The binder, a nanobody, covers a patch of a translation initiation factor from Oligoflexus where helices meet neighbouring loops. This surface mixes aromatic side chains, leucine and prolines with negatively charged glutamates. All structures and binding effects described here are computed, and none is measured.

Target sequence: MADKLVYVTGKGSTRKDDKTKSWQAAAGPTKMRLEMKGRGGKTVTVLWNFPFSEEEVKALVKAIQQRSACGATLKDGRAEFQGDVKDKALAYFQEQGWKLQQAGG

Starting binder: QVQLVESGGGLVQAGGSLRLSCGASGTIFSIVRMGWYRQASGKQRELVASIFMDVLIKYADSVKGRFTISRDNAKNTVYLQMNSLKPEDTAVYYCKARVYKDDNNLYYWGQGTQVTVSS

The two are predicted to dock like this:
């Protein structure tokens, strides 16, 4: 396995642990929950625990967002979609054959 | 279980074209990513192209503009159209699938198909 890649792992001489906010794929399954935000009780749909790379999750979020015509954000491994897009997210995961675990709610 | 079957390899003159196919059978609708890797004699296996679901396509820099990956979502089949082939594209080409099943990512490889590009 010839890895021409050199990961910059300077033995703590130049880089420190405090730069460890890089993306880390979760073990899965991806989880989903409806949440209420603000005093107006606006519904958001939250997905987290993605067993995918950051780039893959960004693409997944965009795909669901486009199908739902909603705003979405991805931060710290959590995707928040404006409104209740539960059924559209479930349909998308089902089309792909993926498990999407609904957290109680 | 997923089984991957490649086809379409062969001998072709430089500048020519080939189209590889990789069909998946078994657990068809749990495939997350499909792709092509190649291994030239004496070298490590390297990514050529991959497609995540229907939304994200990646290519190795050495094949951009010449190779095109596509996926038939109904059949879980991936294709690699290889144009403007060069002798340095000579390698065994392997299909790889990443399957998400039972809370796990599982990886499957095909047996490979030889592509030989003569000068």
């Amino acid at each position: 396995m010839a890895d021409k890649l050199v990961y910059v792992t300077g033995k703590g001489s130049t880089r420190k642990d405090d730069k460890t906010k890089s993306w880390q794929a979760a073990a899965g399954p991806t989880k989903m929950r409806l949440e209420m935000k603000g005093r107006g009780g606006k519904t958001v749909t939250v997905l987290w625990n993605f067993p995918f790379s950051e780039e893959e999750v960004k693409a997944l979020v965009k795909a669901i967002q486009q199908r739902s015509a909603c705003g979405a954000t991805l931060k710290d491994g959590r995707a928040e979609f404006q409104g209740d897009v539960k059924d559209k997210a479930l349909a998308y995961f089902q089309e792909q054959g993926w498990k999407l675990q609904q957290a109680g709610g | 279980q997923v089984q991957l079957v490649e086809s379409g390899g062969g001998l072709v003159q430089a500048g020519g074209s080939l189209r590889l196919s990789c069909g998946a059978s078994g657990t068809i609708f749990s495939i997350v990513r499909m792709g092509w890797y190649r291994q030239a004699s004496g070298k490590q296996r390297e990514l050529v192209a991959s497609i995540f679901m229907d939304v994200l396509i990646k290519y190795a820099d050495s094949v951009k503009g010449r190779f095109t990956i596509s996926r038939d979502n109904a059949k879980n089949t991936v294709y690699l159209q290889m144009n403007s082939l060069k002798p340095e594209d000579t390698a065994v080409y392997y299909c790889k699938a990443r399957v998400y099943k039972d809370d796990n990512n599982l990886y499957y490889w095909g047996q490979g198909t030889q592509v030989t590009v003569s000068s």

Numbering is sequential along each chain, without an antibody scheme. Mutations are always in the binder, and each variant is compared with the parent sequence, the best design so far.

## Variant 1: D103L

Q: Binder D103, in CDR3, only grazes target A27 and P29. Is predicted binding stronger or weaker with D103L?

A: Stronger, and D103L is kept. The pose shifts and leucine rests against target A27, suggesting that this small nonpolar spot suits a hydrocarbon better than a charge.

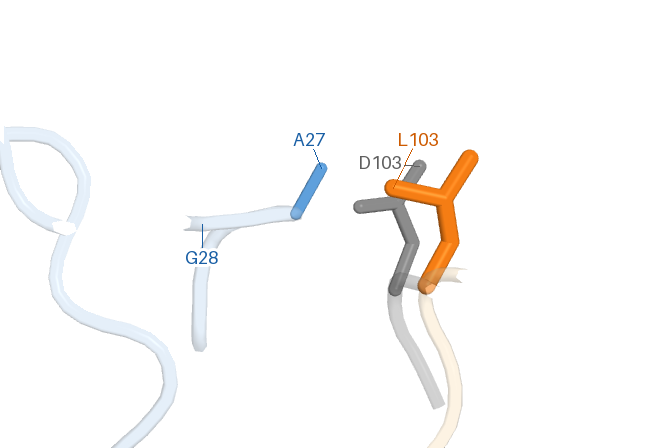
D103L near target A27 and G28, with the old side chain overlaid in gray, the new one orange and target residues blue. In every panel, a dashed line is a polar contact in that particular model; the text goes by what most predictions agree on, which may be fewer bonds.

## Variant 2: L56Y

Q: Binder L56, in CDR2, lies against target E55 and E56. Briefly, what does L56Y do to binding?

A: It impairs predicted binding. No reliable pose emerges, so poor accommodation of the larger ring is only a guess.

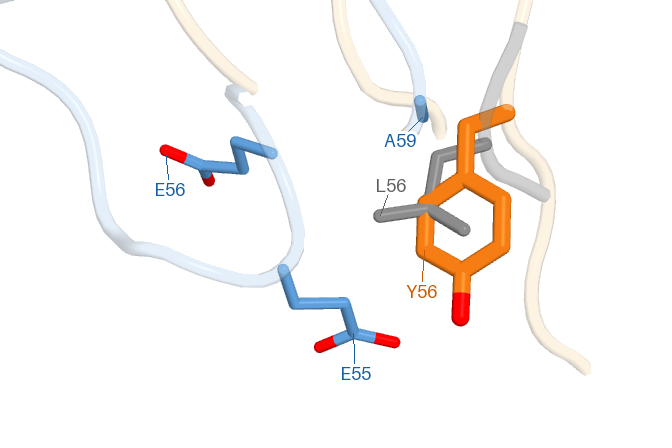
L56Y overlaid on the earlier pose, beside target E55, E56 and A59.

## Variant 3: F52D

Q: Binder F52, in CDR2, touches the target's own F52 and E56. Imagine changing only this residue, with F52D. How would affinity compare?

A: Predicted affinity is far lower, with no dependable pose. Aspartate probably sacrifices aromatic packing while bringing negative charge near a glutamate.

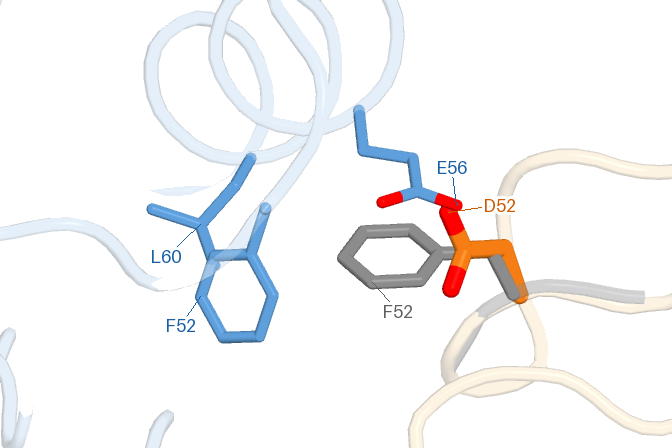
F52D overlaid on the earlier pose, beside target F52, E56 and L60.

## Variant 4: K58P and R98Q

Q: Binder K58 (CDR2) and R98 (CDR3) form salt bridges with target E55 and E56, respectively. Any penalty from K58P with R98Q?

A: Yes, a large predicted one, and the pose is uncertain. Both positive charges disappear, and proline may distort the backbone, but the two mutations' effects cannot be separated.

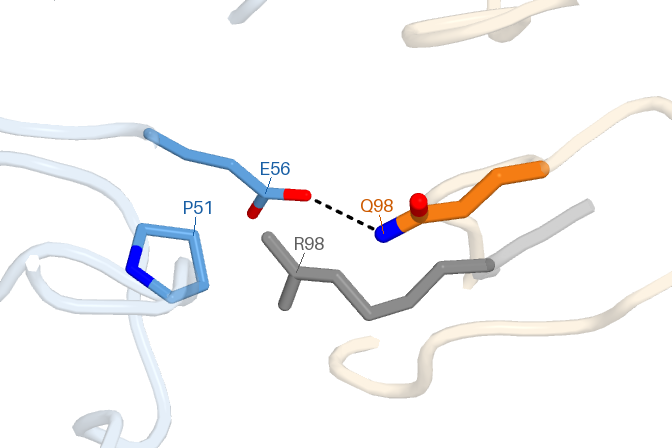
R98Q with target P51 and E56.

## Variant 5: F52Q and M53L

Q: Binder F52 meets target F52 and E56, while its neighbour M53 nestles among target F52, L60, Q96 and W98. Pick the word for binding with F52Q and M53L: stronger or weaker?

A: Much weaker, by prediction, with no clear placement. The pair probably disrupts hydrophobic packing, though M53L alone is untested.

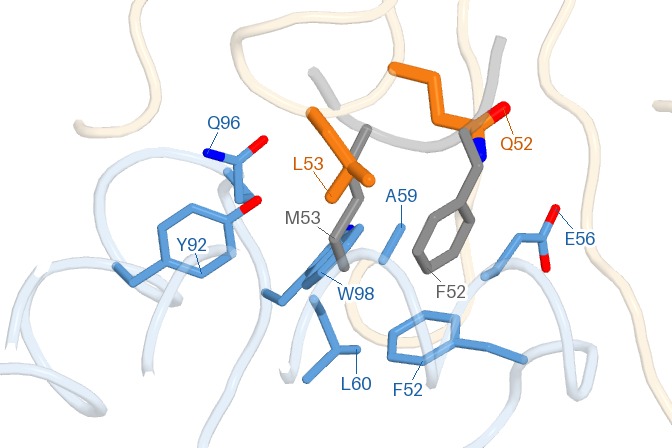
F52Q and M53L amid target F52, E56, L60, Q96 and W98.

## Variant 6: D54I

Q: Binder D54, in CDR2, hydrogen-bonds to target Y92 and Q96. In brief, how does D54I affect binding?

A: Modelled binding suffers, and the pose is unresolved. Isoleucine's side chain cannot form hydrogen bonds, which may explain the loss.

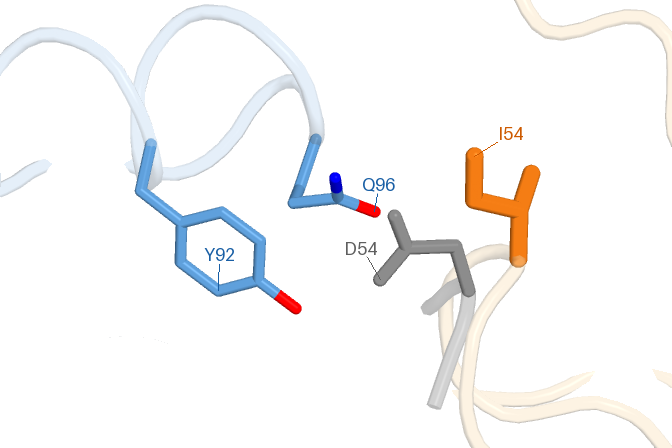
D54I overlaid on the earlier pose, beside target Y92 and Q96.

## Variant 7: R33K

Q: Binder R33, in CDR1, forms a salt bridge with target E56. Suppose R33K is the only change. How would affinity compare?

A: Predicted affinity is higher, so R33K joins the parent sequence. Lysine keeps the bridge as the pose shifts. Binder S30 gains a hydrogen bond to the backbone of target G97, while binder Y100 and L103 trade packing against target A27 for target W98 and G28, respectively. The benefit may come from this resettling.

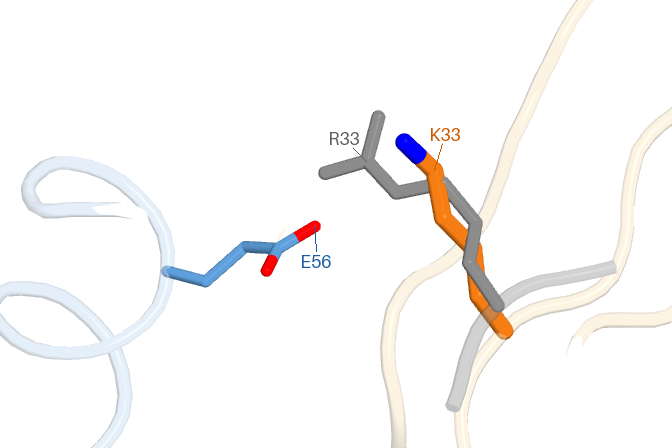
R33K with target E56.

## Variant 8: F52R

Q: Binder F52 now contacts target F52, E56 and L60. Any binding penalty from F52R?

A: Yes, a heavy computed penalty, without a trustworthy pose. Although arginine could pair with the glutamate, it probably suits the two hydrophobic partners poorly.

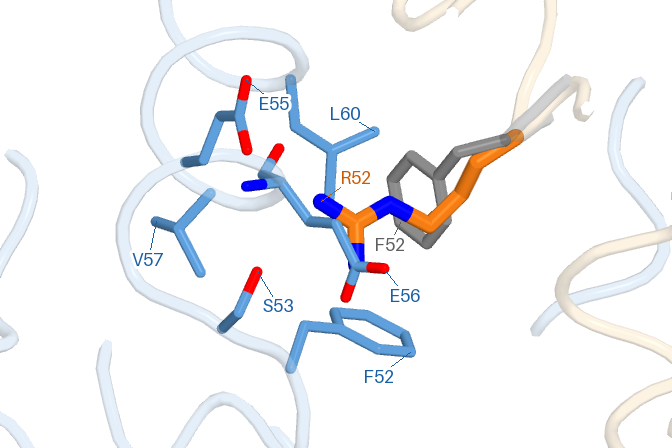
F52R overlaid on the earlier pose, near target F52, E55, E56 and L60.

## Variant 9: F52Q and L56Y

Q: Binder F52 sits against target F52, E56 and L60, and binder L56 against target E55 and E56. Is binding stronger or weaker with F52Q plus L56Y?

A: Far weaker in the model, which finds no convincing pose. L56Y alone cost less in an earlier background, hinting that losing the phenylalanine adds to the damage.

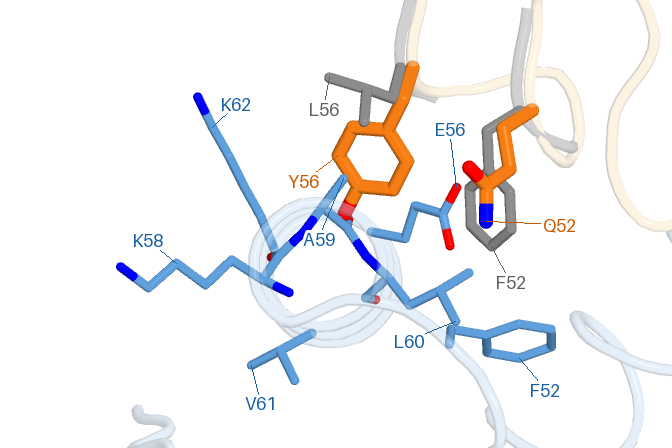
F52Q and L56Y overlaid on the earlier pose, near target F52, E56, A59 and L60.

## Variant 10: L103A

Q: Binder L103 leans on target G28 and P29. Briefly, L103A and binding?

A: It impairs predicted binding. Alanine merely brushes target A27 and seems too short to cover this loop. A new contact between binder V55 and target A63 does not compensate.

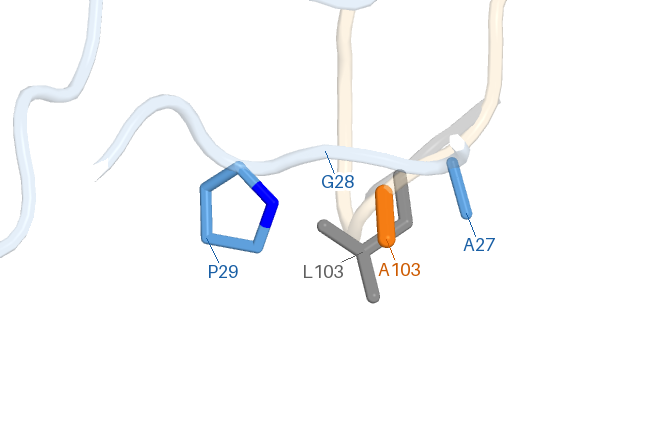
L103A with target A27, G28 and P29.

## Variant 11: L56Y

Q: Binder L56 still touches target E55 and E56. Imagine L56Y alone, now that the parent sequence carries R33K. How would affinity compare?

A: Expected affinity is lower. Tyrosine touches the same glutamates, but the pose shifts and binder K58 loses its salt bridge to target E55, a plausible cost of fitting the ring.

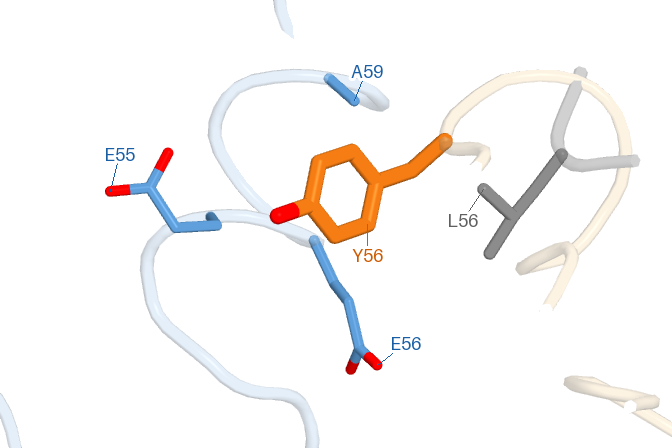
L56Y with target E55, E56 and A59.

## Variant 12: Y100N and L103D

Q: Binder Y100, in CDR3, hydrogen-bonds to the backbone of target A27 and presses against target P51 and W98. Binder L103 covers target G28 and P29. Any penalty from Y100N with L103D?

A: Yes, a large one is predicted. In a shifted pose, aspartate retains leucine's partners, but asparagine keeps only target W98. Both the lost ring and the added charge may contribute.

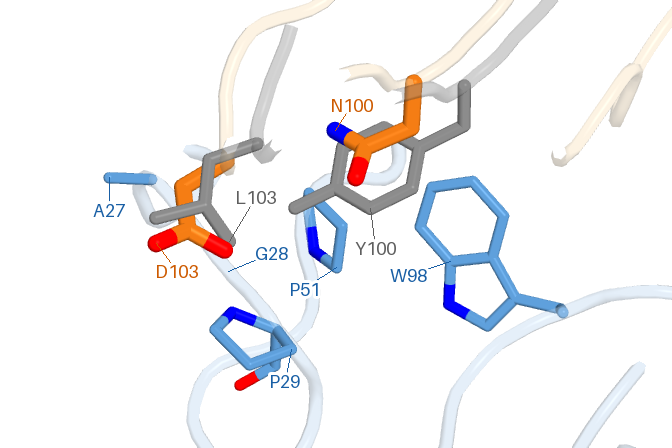
Y100N and L103D with target A27, G28, P29, P51 and W98.

## Variant 13: F52D and D54N

Q: Binder F52 touches target F52, E56 and L60. Binder D54 hydrogen-bonds to target Y92 and touches target Q96. Do F52D and D54N make binding stronger or weaker?

A: Predicted binding is much weaker, with no secure pose. F52D was very costly alone and could account for this, so little is learned about D54N.

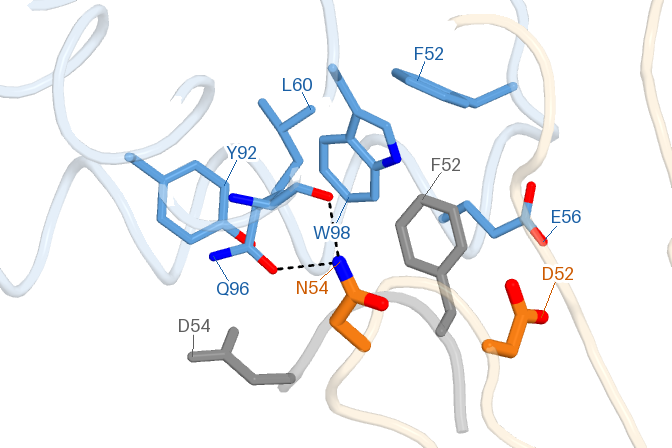
F52D and D54N near target F52, E56, L60, Y92 and Q96.

## Variant 14: D54T and N105F

Q: Binder D54 contacts target Y92 and Q96, while binder N105, in CDR3, scarcely reaches target P51. In short, what do D54T and N105F do to binding?

A: They improve predicted binding, and both are kept. Threonine hydrogen-bonds to target Q96 through side chain and backbone, and phenylalanine settles against target P51 and F52. The pose shifts, separating binder K33 from target E56 and binder L103 from target G28 and P29. The new contacts apparently outweigh these losses, though neither mutation can be credited alone.

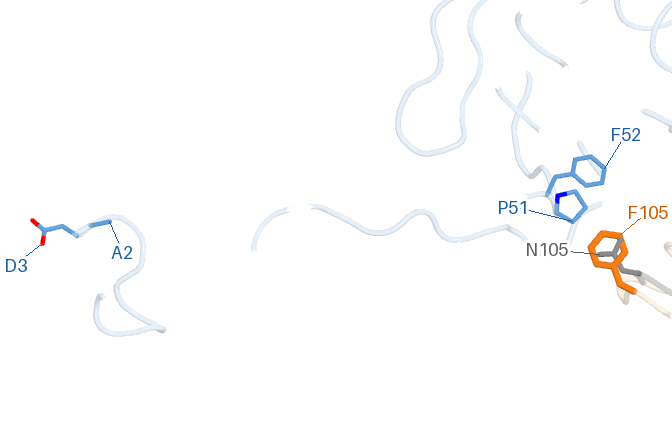
N105F with target A2, D3, P51 and F52.

## Variant 15: F52I and V55S

Q: Binder F52 rests on target F52, E56 and L60, and binder V55, also in CDR2, on target A59. Picture a version with F52I and V55S. How would its affinity compare?

A: Computed affinity is far lower, and its placement is unclear. Isoleucine may not substitute for a flat ring, and serine gives up nonpolar surface; either could be responsible.

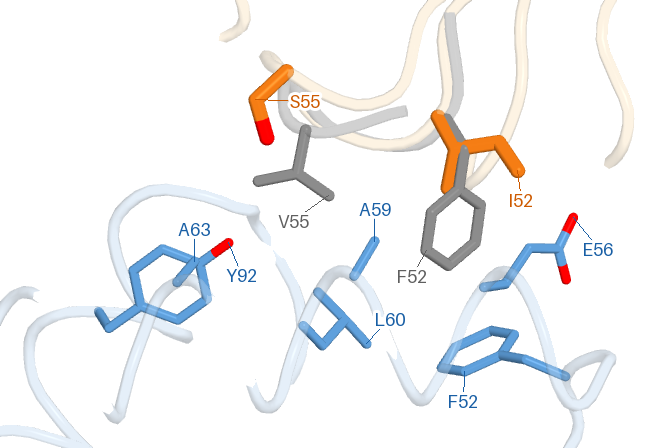
F52I and V55S overlaid on the earlier pose, near target F52, E56, A59 and L60.

## Variant 16: Y100N

Q: Binder Y100 still spans target P51 and W98 and hydrogen-bonds to the backbone of target A27. Any penalty from Y100N alone?

A: Yes, a large predicted penalty. The pose shifts and asparagine reaches only target W98. Binder K33 regains its salt bridge to target E56, but tyrosine's packing and hydrogen bond appear to matter more.

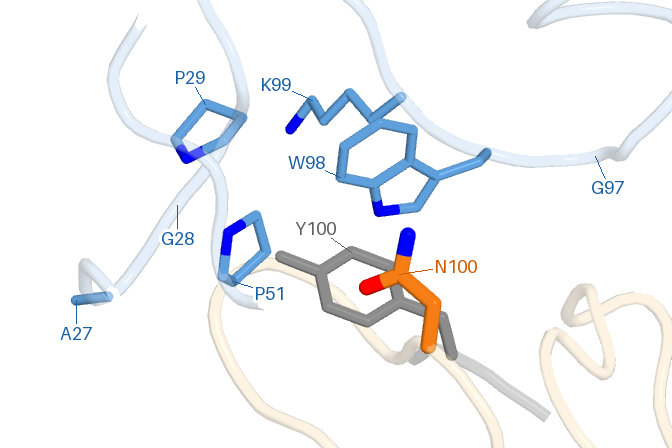
Y100N near target A27, P29, P51 and W98.

## What this target wants

The best design is variant 14, carrying R33K, D54T, D103L and N105F. It is predicted to bind far better than the starting binder, with a confidently modelled interface.

Final binder: QVQLVESGGGLVQAGGSLRLSCGASGTIFSIVKMGWYRQASGKQRELVASIFMTVLIKYADSVKGRFTISRDNAKNTVYLQMNSLKPEDTAVYYCKARVYKDLNFLYYWGQGTQVTVSS

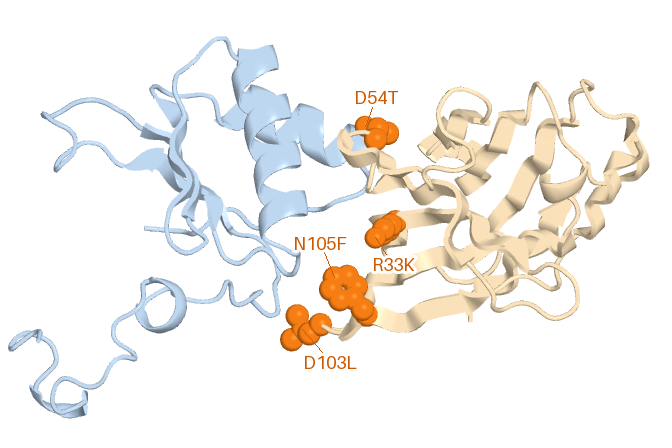
The final complex, with the target pale blue, the binder pale orange and the mutated side chains as orange spheres.

The predictions favor a hydrophobic centre, with binder V32, F52 and M53 covering the patch formed by target F52, L60 and W98. The strongest evidence supports phenylalanine at binder position 52 and tyrosine at 100. Phenylalanine at 105 and a hydrogen-bonding threonine at 54 are favored as a pair. Leucine at 103 beats aspartate and alanine in earlier backgrounds, although its packing is absent from the final pose.

Around this centre, the predictions favor keeping positive binder K58 and R98, tested only together, opposite target E55 and E56, and prefer lysine to arginine at binder position 33. In the binder, they argue against polar or charged replacements at 52, isoleucine at 54, bulky tyrosine at 56 and short asparagine at 100.